Antibody Fv variants against a DUF721 domain-containing protein

The target is a DUF721 domain-containing protein from Reichenbachiellaceae: MKEDPIKSFRNAFQGFLKEENLEHTYKQKQVIADWEKIMGKTIASRTTKMFFNQKTLFVKLSSAPLKSEMQNSKAQIIELIEKEIGKGEVEDVRFL

The starting Fv has a heavy chain (HC) and a light chain (LC), each numbered sequentially: VH: QVQLVESGGGVVRPGRSLRLSCAASGFTFSSFDMNWVRQAPGKGLEWVAYITRDTITTYYRDSVKGRFTISRDDSKNTLYLQMNSLRTEDTAVYYCARDVDKPLQEREGQLVDDVWGLGTTVTVSS VL: DIVMTQSPLSLSVTPGEPASISCRSSQSLVNILGFNYLDWYLQKPGHSPQLLIYLASNRESGVPDRFSGSGSGTEYTLKISRVEAEDVGVYYCMQNLHLPLTFGQGTKLEIK

All structures and binding changes described here are computed predictions, not laboratory measurements.

1. HC D33 lies at the edge of contact with target S45, and LC Y37 rests against target T42. Would the replacements HC D33R and LC Y37N together hurt binding? Yes, they are predicted to hurt it badly. The variant cannot be placed reliably on the target, so its contacts are unknown. An arginine near target K41 and R46 may be repelled, but this step alone cannot separate the two replacements. The starting design remains the incumbent, the best design so far and the basis for the next step.

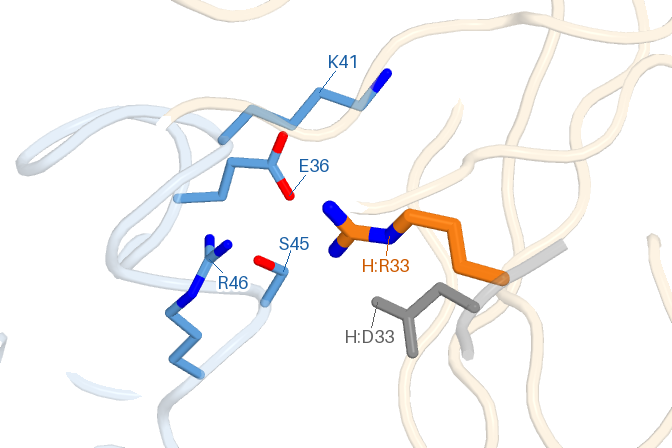
HC D33R is shown with the old side chain in gray, the new one in orange, and target E36, K41, S45 and R46 in blue. These views use one predicted model apiece and draw its polar contacts as dashes; the text counts only contacts that most of the models share.

2. HC Y50, in CDR-H2, lies against target K41. Is binding preserved, improved or reduced following HC Y50S? Reduced, according to the prediction. The serine makes no lasting contact with the target, and a new contact between HC R107 and target E69 does not compensate. An aromatic ring offers a broad surface to the long side chain of a lysine, and serine is probably too short to do the same.

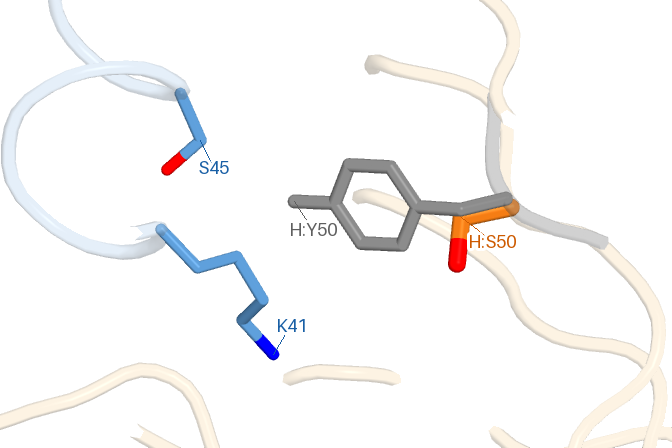
HC Y50S is shown with target K41 and S45.

3. LC I32, in CDR-L1, nestles against the target helix bearing Q76, I77 and L80. Does LC I32L represent an improvement? No, predicted binding is neither better nor worse. The leucine keeps target I77 and exchanges Q76 and L80 for M39. This largely nonpolar patch seems to accept either shape of hydrophobic side chain. A tie is not carried forward, so isoleucine stays.

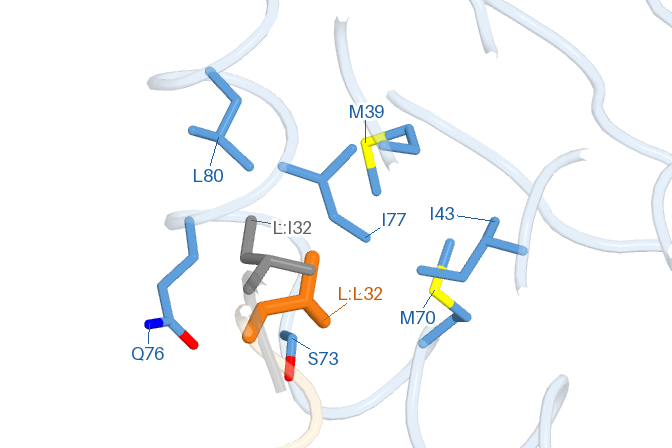
LC I32L is shown among target residues including M39, Q76, I77 and L80.

4. HC Q105, in CDR-H3, has no consistent partner on the target. Does HC Q105E make the Fv bind better? No, computed binding stays about the same. The glutamate finds no partner either. It adds a negative charge with little change in size, which probably matters little at a position that does not engage the target.

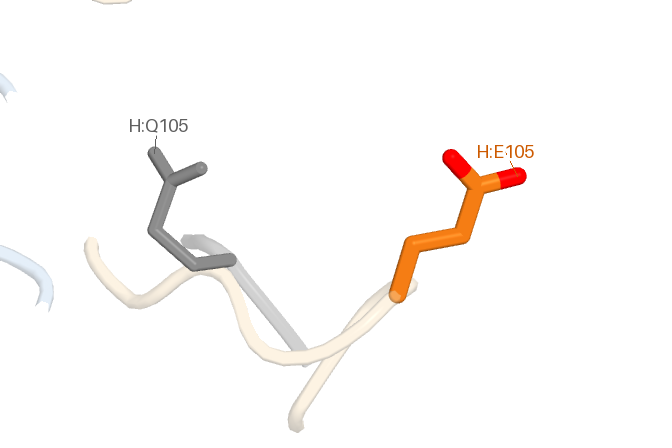
HC Q105E is shown with the old binder laid onto the new pose and no target residue close enough to draw.

5. LC L99, in CDR-L3, sits against target E36 and K41, and its backbone hydrogen bonds to E36. Is the LC L99E variant a poorer binder than the incumbent? Yes, it is predicted to be far poorer. The glutamate keeps the backbone bond and still touches E36, but it loses K41 and brings its negative charge close to that of E36. Repulsion and the loss of nonpolar contact probably outweigh the gains elsewhere, where HC R107 meets target E69 and HC E108 meets target P65.

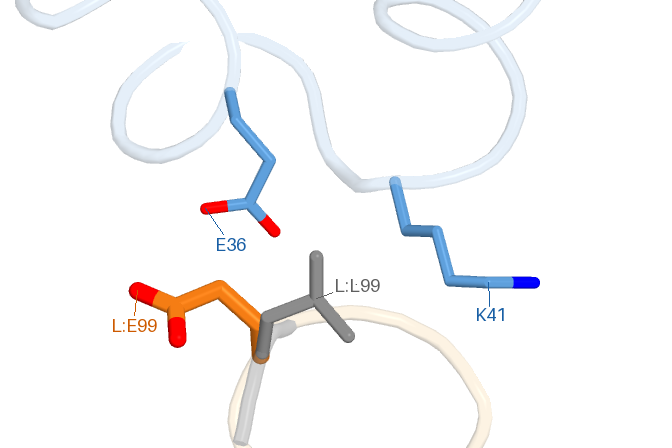
LC L99E is shown with target E36 and K41.

6. LC L33, in CDR-L1, leans on target E69. Would LC L33N hurt how the Fv holds the target? Yes, it is predicted to hurt. The asparagine only grazes E69, and LC Y37 loses its packing against target T42, although LC N31 gains a hydrogen bond to the backbone of target M39. The nonpolar bulk of leucine may help seat this loop in a way that a polar amide cannot.

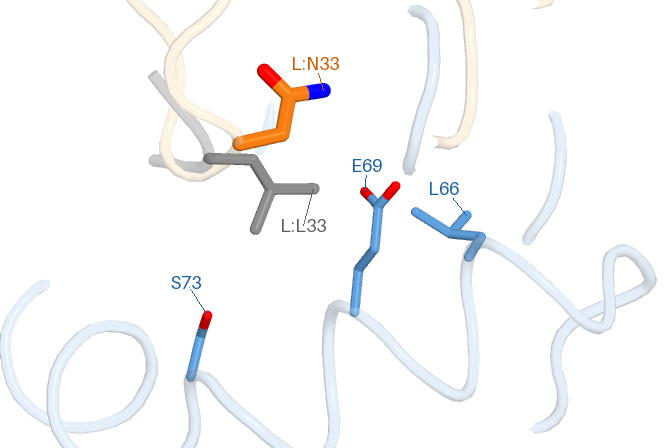
LC L33N is shown with target L66, E69 and S73.

7. HC R53, in CDR-H2, holds its positive charge near that of target R46. Is binding preserved, improved or reduced following HC R53S? Preserved, in the prediction. The serine removes the pairing of like charges but makes no regular contact of its own. The repulsion may cost little to begin with, since long, flexible arginines can turn their charges toward water.

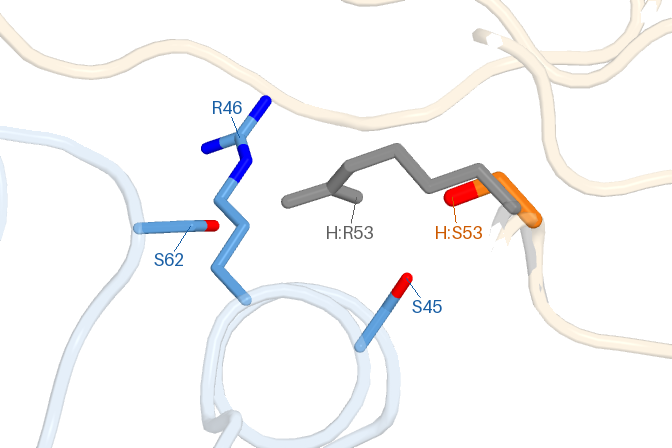
HC R53S is shown with target S45, R46 and S62.

8. HC D101, in CDR-H3, just brushes target R46. Does the HC D101Y variant improve on the incumbent? No, its modelled binding is no better and no worse. The tyrosine skims target T42, S63 and L66, while HC T52 gains contact with target S45 and HC L111 with T42. The large ring appears to be accommodated without fitting closely against anything.

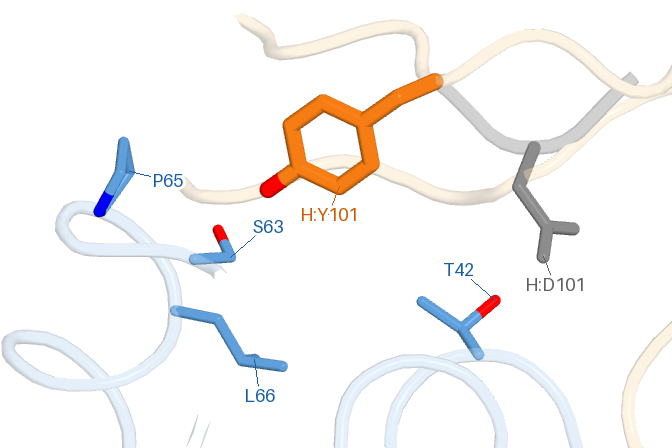
HC D101Y is shown with target T42, S63, P65 and L66, with the old binder laid onto the new pose.

9. LC Y37, in CDR-L1, rests against target T42. Does LC Y37N on its own make the Fv bind better? No, predicted binding hardly moves. The asparagine lets go of T42, but HC Q110 now lies against that threonine and hydrogen bonds to it, which may compensate. This suggests that the large loss in step 1 comes from HC D33R, either alone or in combination with LC Y37N.

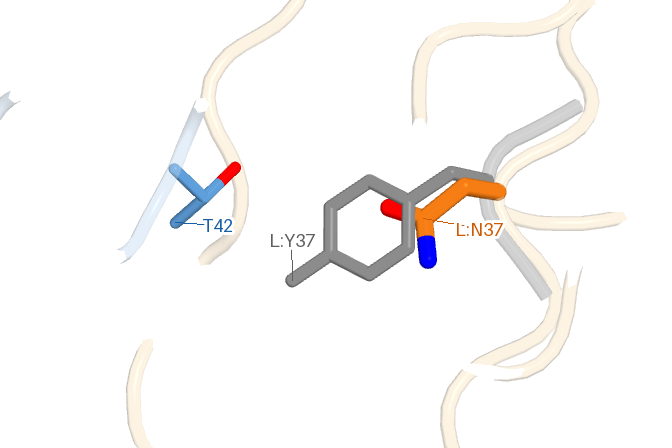
LC Y37N is shown with target T42.

10. LC L99 contacts target E36 and K41, with a backbone hydrogen bond to E36. Is the LC L99D variant a poorer binder than the incumbent? Yes, it is expected to be much poorer. No dependable arrangement of the complex emerges, so there are no new contacts to read. Taken with step 5, the result suggests that an acid of either length is a poor substitute for a hydrophobic side chain beside target E36.

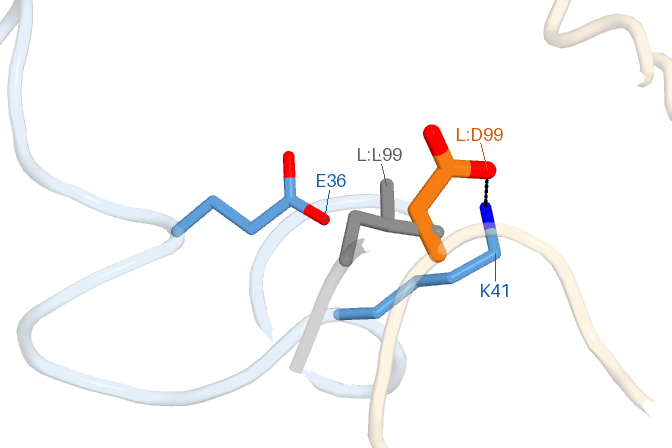
LC L99D is shown with target E36 and K41.

11. The incumbent still has LC Y37 against target T42. Would LC Y37H hurt binding? No, the prediction shows no real effect. The histidine touches T42 only lightly, while HC Q110 and HC L111 close in on it, the latter with a backbone hydrogen bond. LC I32 loses its contact with target I77. As in step 9, CDR-H3 seems able to cover T42 when the light chain gives way.

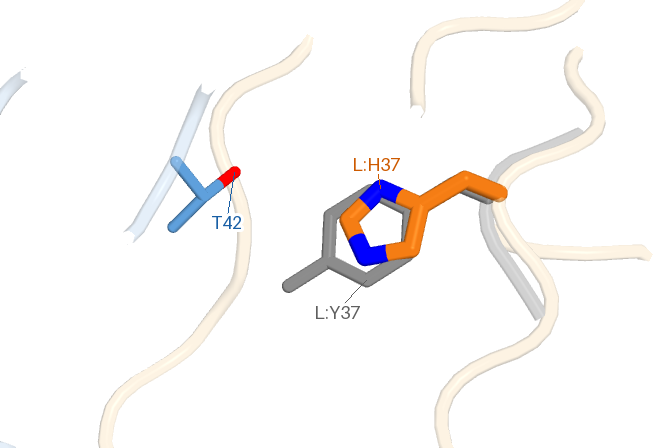
LC Y37H is shown with target T42.

12. HC D101 has only its glancing contact with target R46. Is binding preserved, improved or reduced following HC D101N? Improved, by prediction, and this variant becomes the incumbent. The asparagine settles against target T42 and hydrogen bonds to it, while LC Y37 gives up its packing there. HC D33 gains a salt bridge to target R46, HC R53 lies along that same arginine, and HC T52 meets target S45. Unlike a carboxylate, an amide can donate a hydrogen bond. Because tyrosine also removes the charge without helping, the gain probably depends on this compact polar fit.

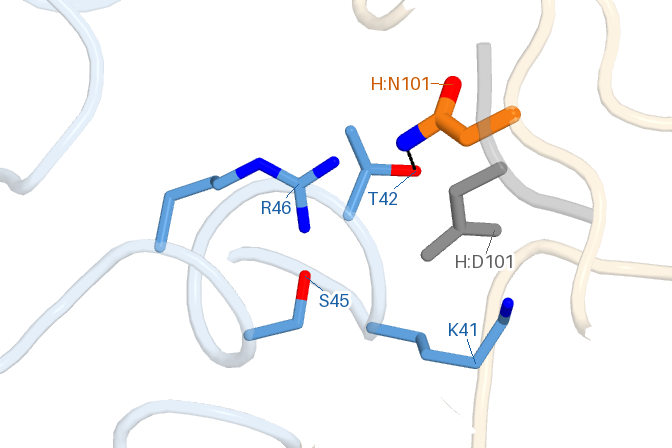
HC D101N is shown with target K41, T42, S45 and R46.

13. In the new incumbent, LC Y37 hydrogen bonds to target T42. LC H98, in CDR-L3, hydrogen bonds to both the backbone and side chain of target E36 and rests on target K37. Do LC Y37S and LC H98N together represent an improvement? No, they are a large predicted regression, and the binding geometry becomes too uncertain to describe. The earlier tolerance at LC 37 casts suspicion on losing the histidine, but serine is untested alone and the incumbent has changed, so neither replacement can be singled out.

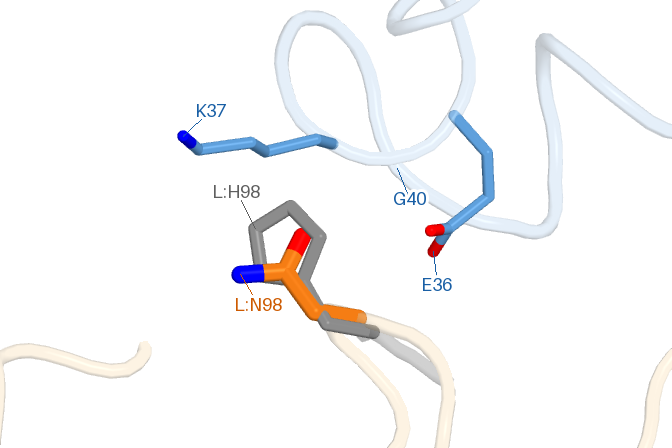
LC H98N is shown with target E36, K37 and G40, with the variant laid onto the earlier design's pose.

14. LC L99 still lies against target E36 and K41 and bonds to E36 through its backbone. Does LC L99F make the Fv bind better? Yes, predicted binding goes up, and the replacement joins HC D101N in the incumbent. The phenylalanine keeps the same partners and the backbone bond. Elsewhere, HC Y50 reaches target S45, and HC L104 and LC L33 reach target T42, where HC N101 loses its packing. The ring may cover the nonpolar stems of E36 and K41 more fully than leucine does, without the charge that the acids bring.

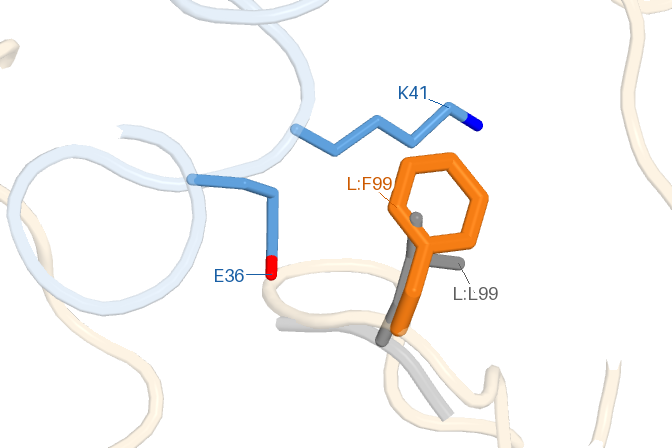
LC L99F is shown with target E36 and K41.

15. HC L104, in CDR-H3, now touches target T42, R46 and L66, while LC F99 covers target E36 and K41. Is the variant with HC L104H and LC F99N a poorer binder than the incumbent? Yes, it is computed to be far poorer, with no trustworthy placement on the target. Both replacements make a hydrophobic contact more polar. The loss fits the apparent preference for a nonpolar side chain at LC 99, but the share due to each replacement is unknown.

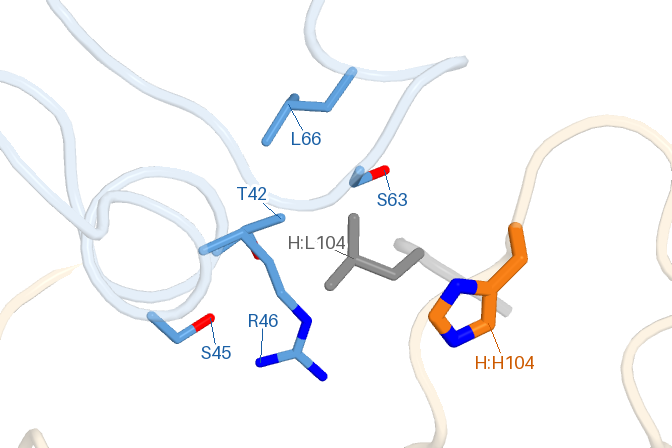
HC L104H is shown with target T42, S45, R46, S63 and L66, with the variant laid onto the earlier design's pose.

16. In CDR-H3, HC E108 touches target P65, and HC D113 makes no sustained contact with the target. Would HC E108A together with HC D113I hurt binding? No, the pair is predicted to help, and both enter the incumbent. The alanine tucks against target P65, L66 and E69, with a backbone hydrogen bond to E69, while the isoleucine only brushes target K41. HC Q110 gains contact with target T42, HC L111 bonds to T42 through its backbone, and HC Y50 hydrogen bonds to target S45. HC L104 releases target T42, R46 and L66. A small neutral residue may let the loop approach acidic E69, but either replacement could drive the rearrangement.

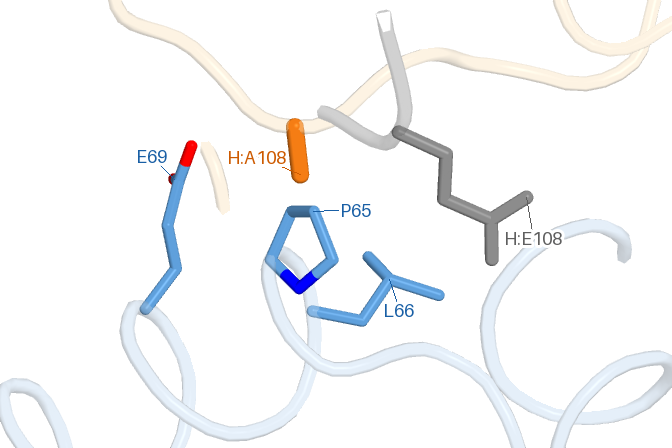
HC E108A is shown with target P65, L66 and E69, with the old binder laid onto the new pose.

17. HC L111 lies against target T42 and R46, with its backbone bonded to T42. LC H98 hydrogen bonds to target E36 and rests on target K37. Is binding preserved, improved or reduced following HC L111Q and LC H98Y? Reduced, in the prediction, so the incumbent stands. The glutamine makes backbone hydrogen bonds to target K41 and T42 but lacks the leucine's packing. The tyrosine touches target K37 and G40 without bonding to E36. HC Y50 also loses its bond to target S45, and HC R53 its packing with R46. Lost nonpolar contact and lost hydrogen bonds are both plausible causes, and this step cannot separate them.

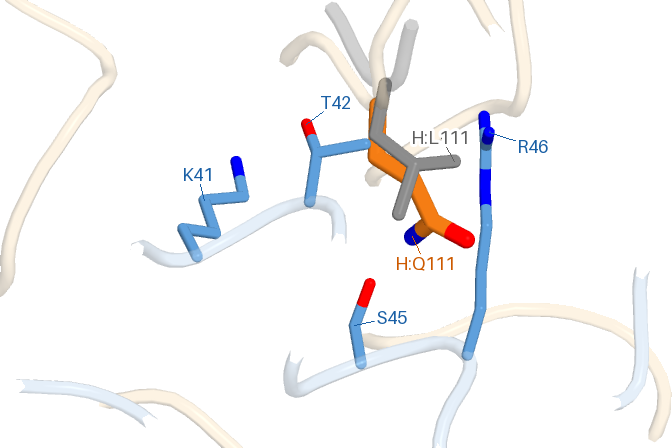
HC L111Q is shown with target K41, T42, S45 and R46.

The best design overall is the variant from step 16, which carries HC D101N, HC E108A, HC D113I and LC L99F. It is predicted to bind far better than the starting design, and its interface is modelled with confidence.

Its sequence is: VH: QVQLVESGGGVVRPGRSLRLSCAASGFTFSSFDMNWVRQAPGKGLEWVAYITRDTITTYYRDSVKGRFTISRDDSKNTLYLQMNSLRTEDTAVYYCARDVNKPLQERAGQLVIDVWGLGTTVTVSS VL: DIVMTQSPLSLSVTPGEPASISCRSSQSLVNILGFNYLDWYLQKPGHSPQLLIYLASNRESGVPDRFSGSGSGTEYTLKISRVEAEDVGVYYCMQNLHFPLTFGQGTKLEIK

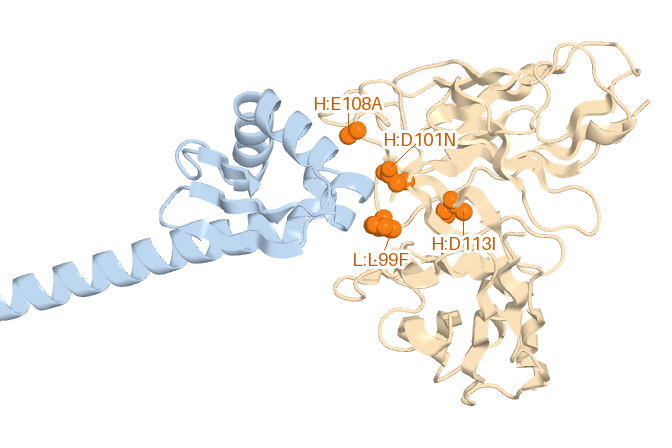
The whole final complex is shown with the target in pale blue, the binder in pale orange, and the side chains that differ from the start as orange spheres.

Against this target, the predictions favor a binder that surrounds target E36 and K41. K41 takes a salt bridge from HC D99, hydrogen bonds from LC N96 and the LC L97 backbone, and aromatic cover from HC Y50 and LC F99. At LC 99, phenylalanine is favored over leucine, and leucine strongly over either acid. LC H98 supplies hydrogen bonds to E36 and looks worth keeping, although it is only ever replaced alongside another residue.

Around target T42, S45 and R46, the predictions favor a compact neutral amide at HC 101. The best design also has an acid at HC 33 to pair with R46 and a leucine at HC 111 against T42 and R46. Its alanine at HC 108, favored jointly with isoleucine at HC 113, fits against target P65, L66 and E69, while HC R107 forms a salt bridge to E69. In CDR-L1, hydrophobic side chains suit LC 32, against target M39, Q76, I77 and L80, and LC 33, which ends up beside target I43.

The predictions leave room for variation at HC 53, HC 105 and LC 37, at least in the starting design. They argue against an acid at LC 99, shrinking HC Y50 to serine, a polar amide at LC 33 and, less directly, a positive charge at HC 33.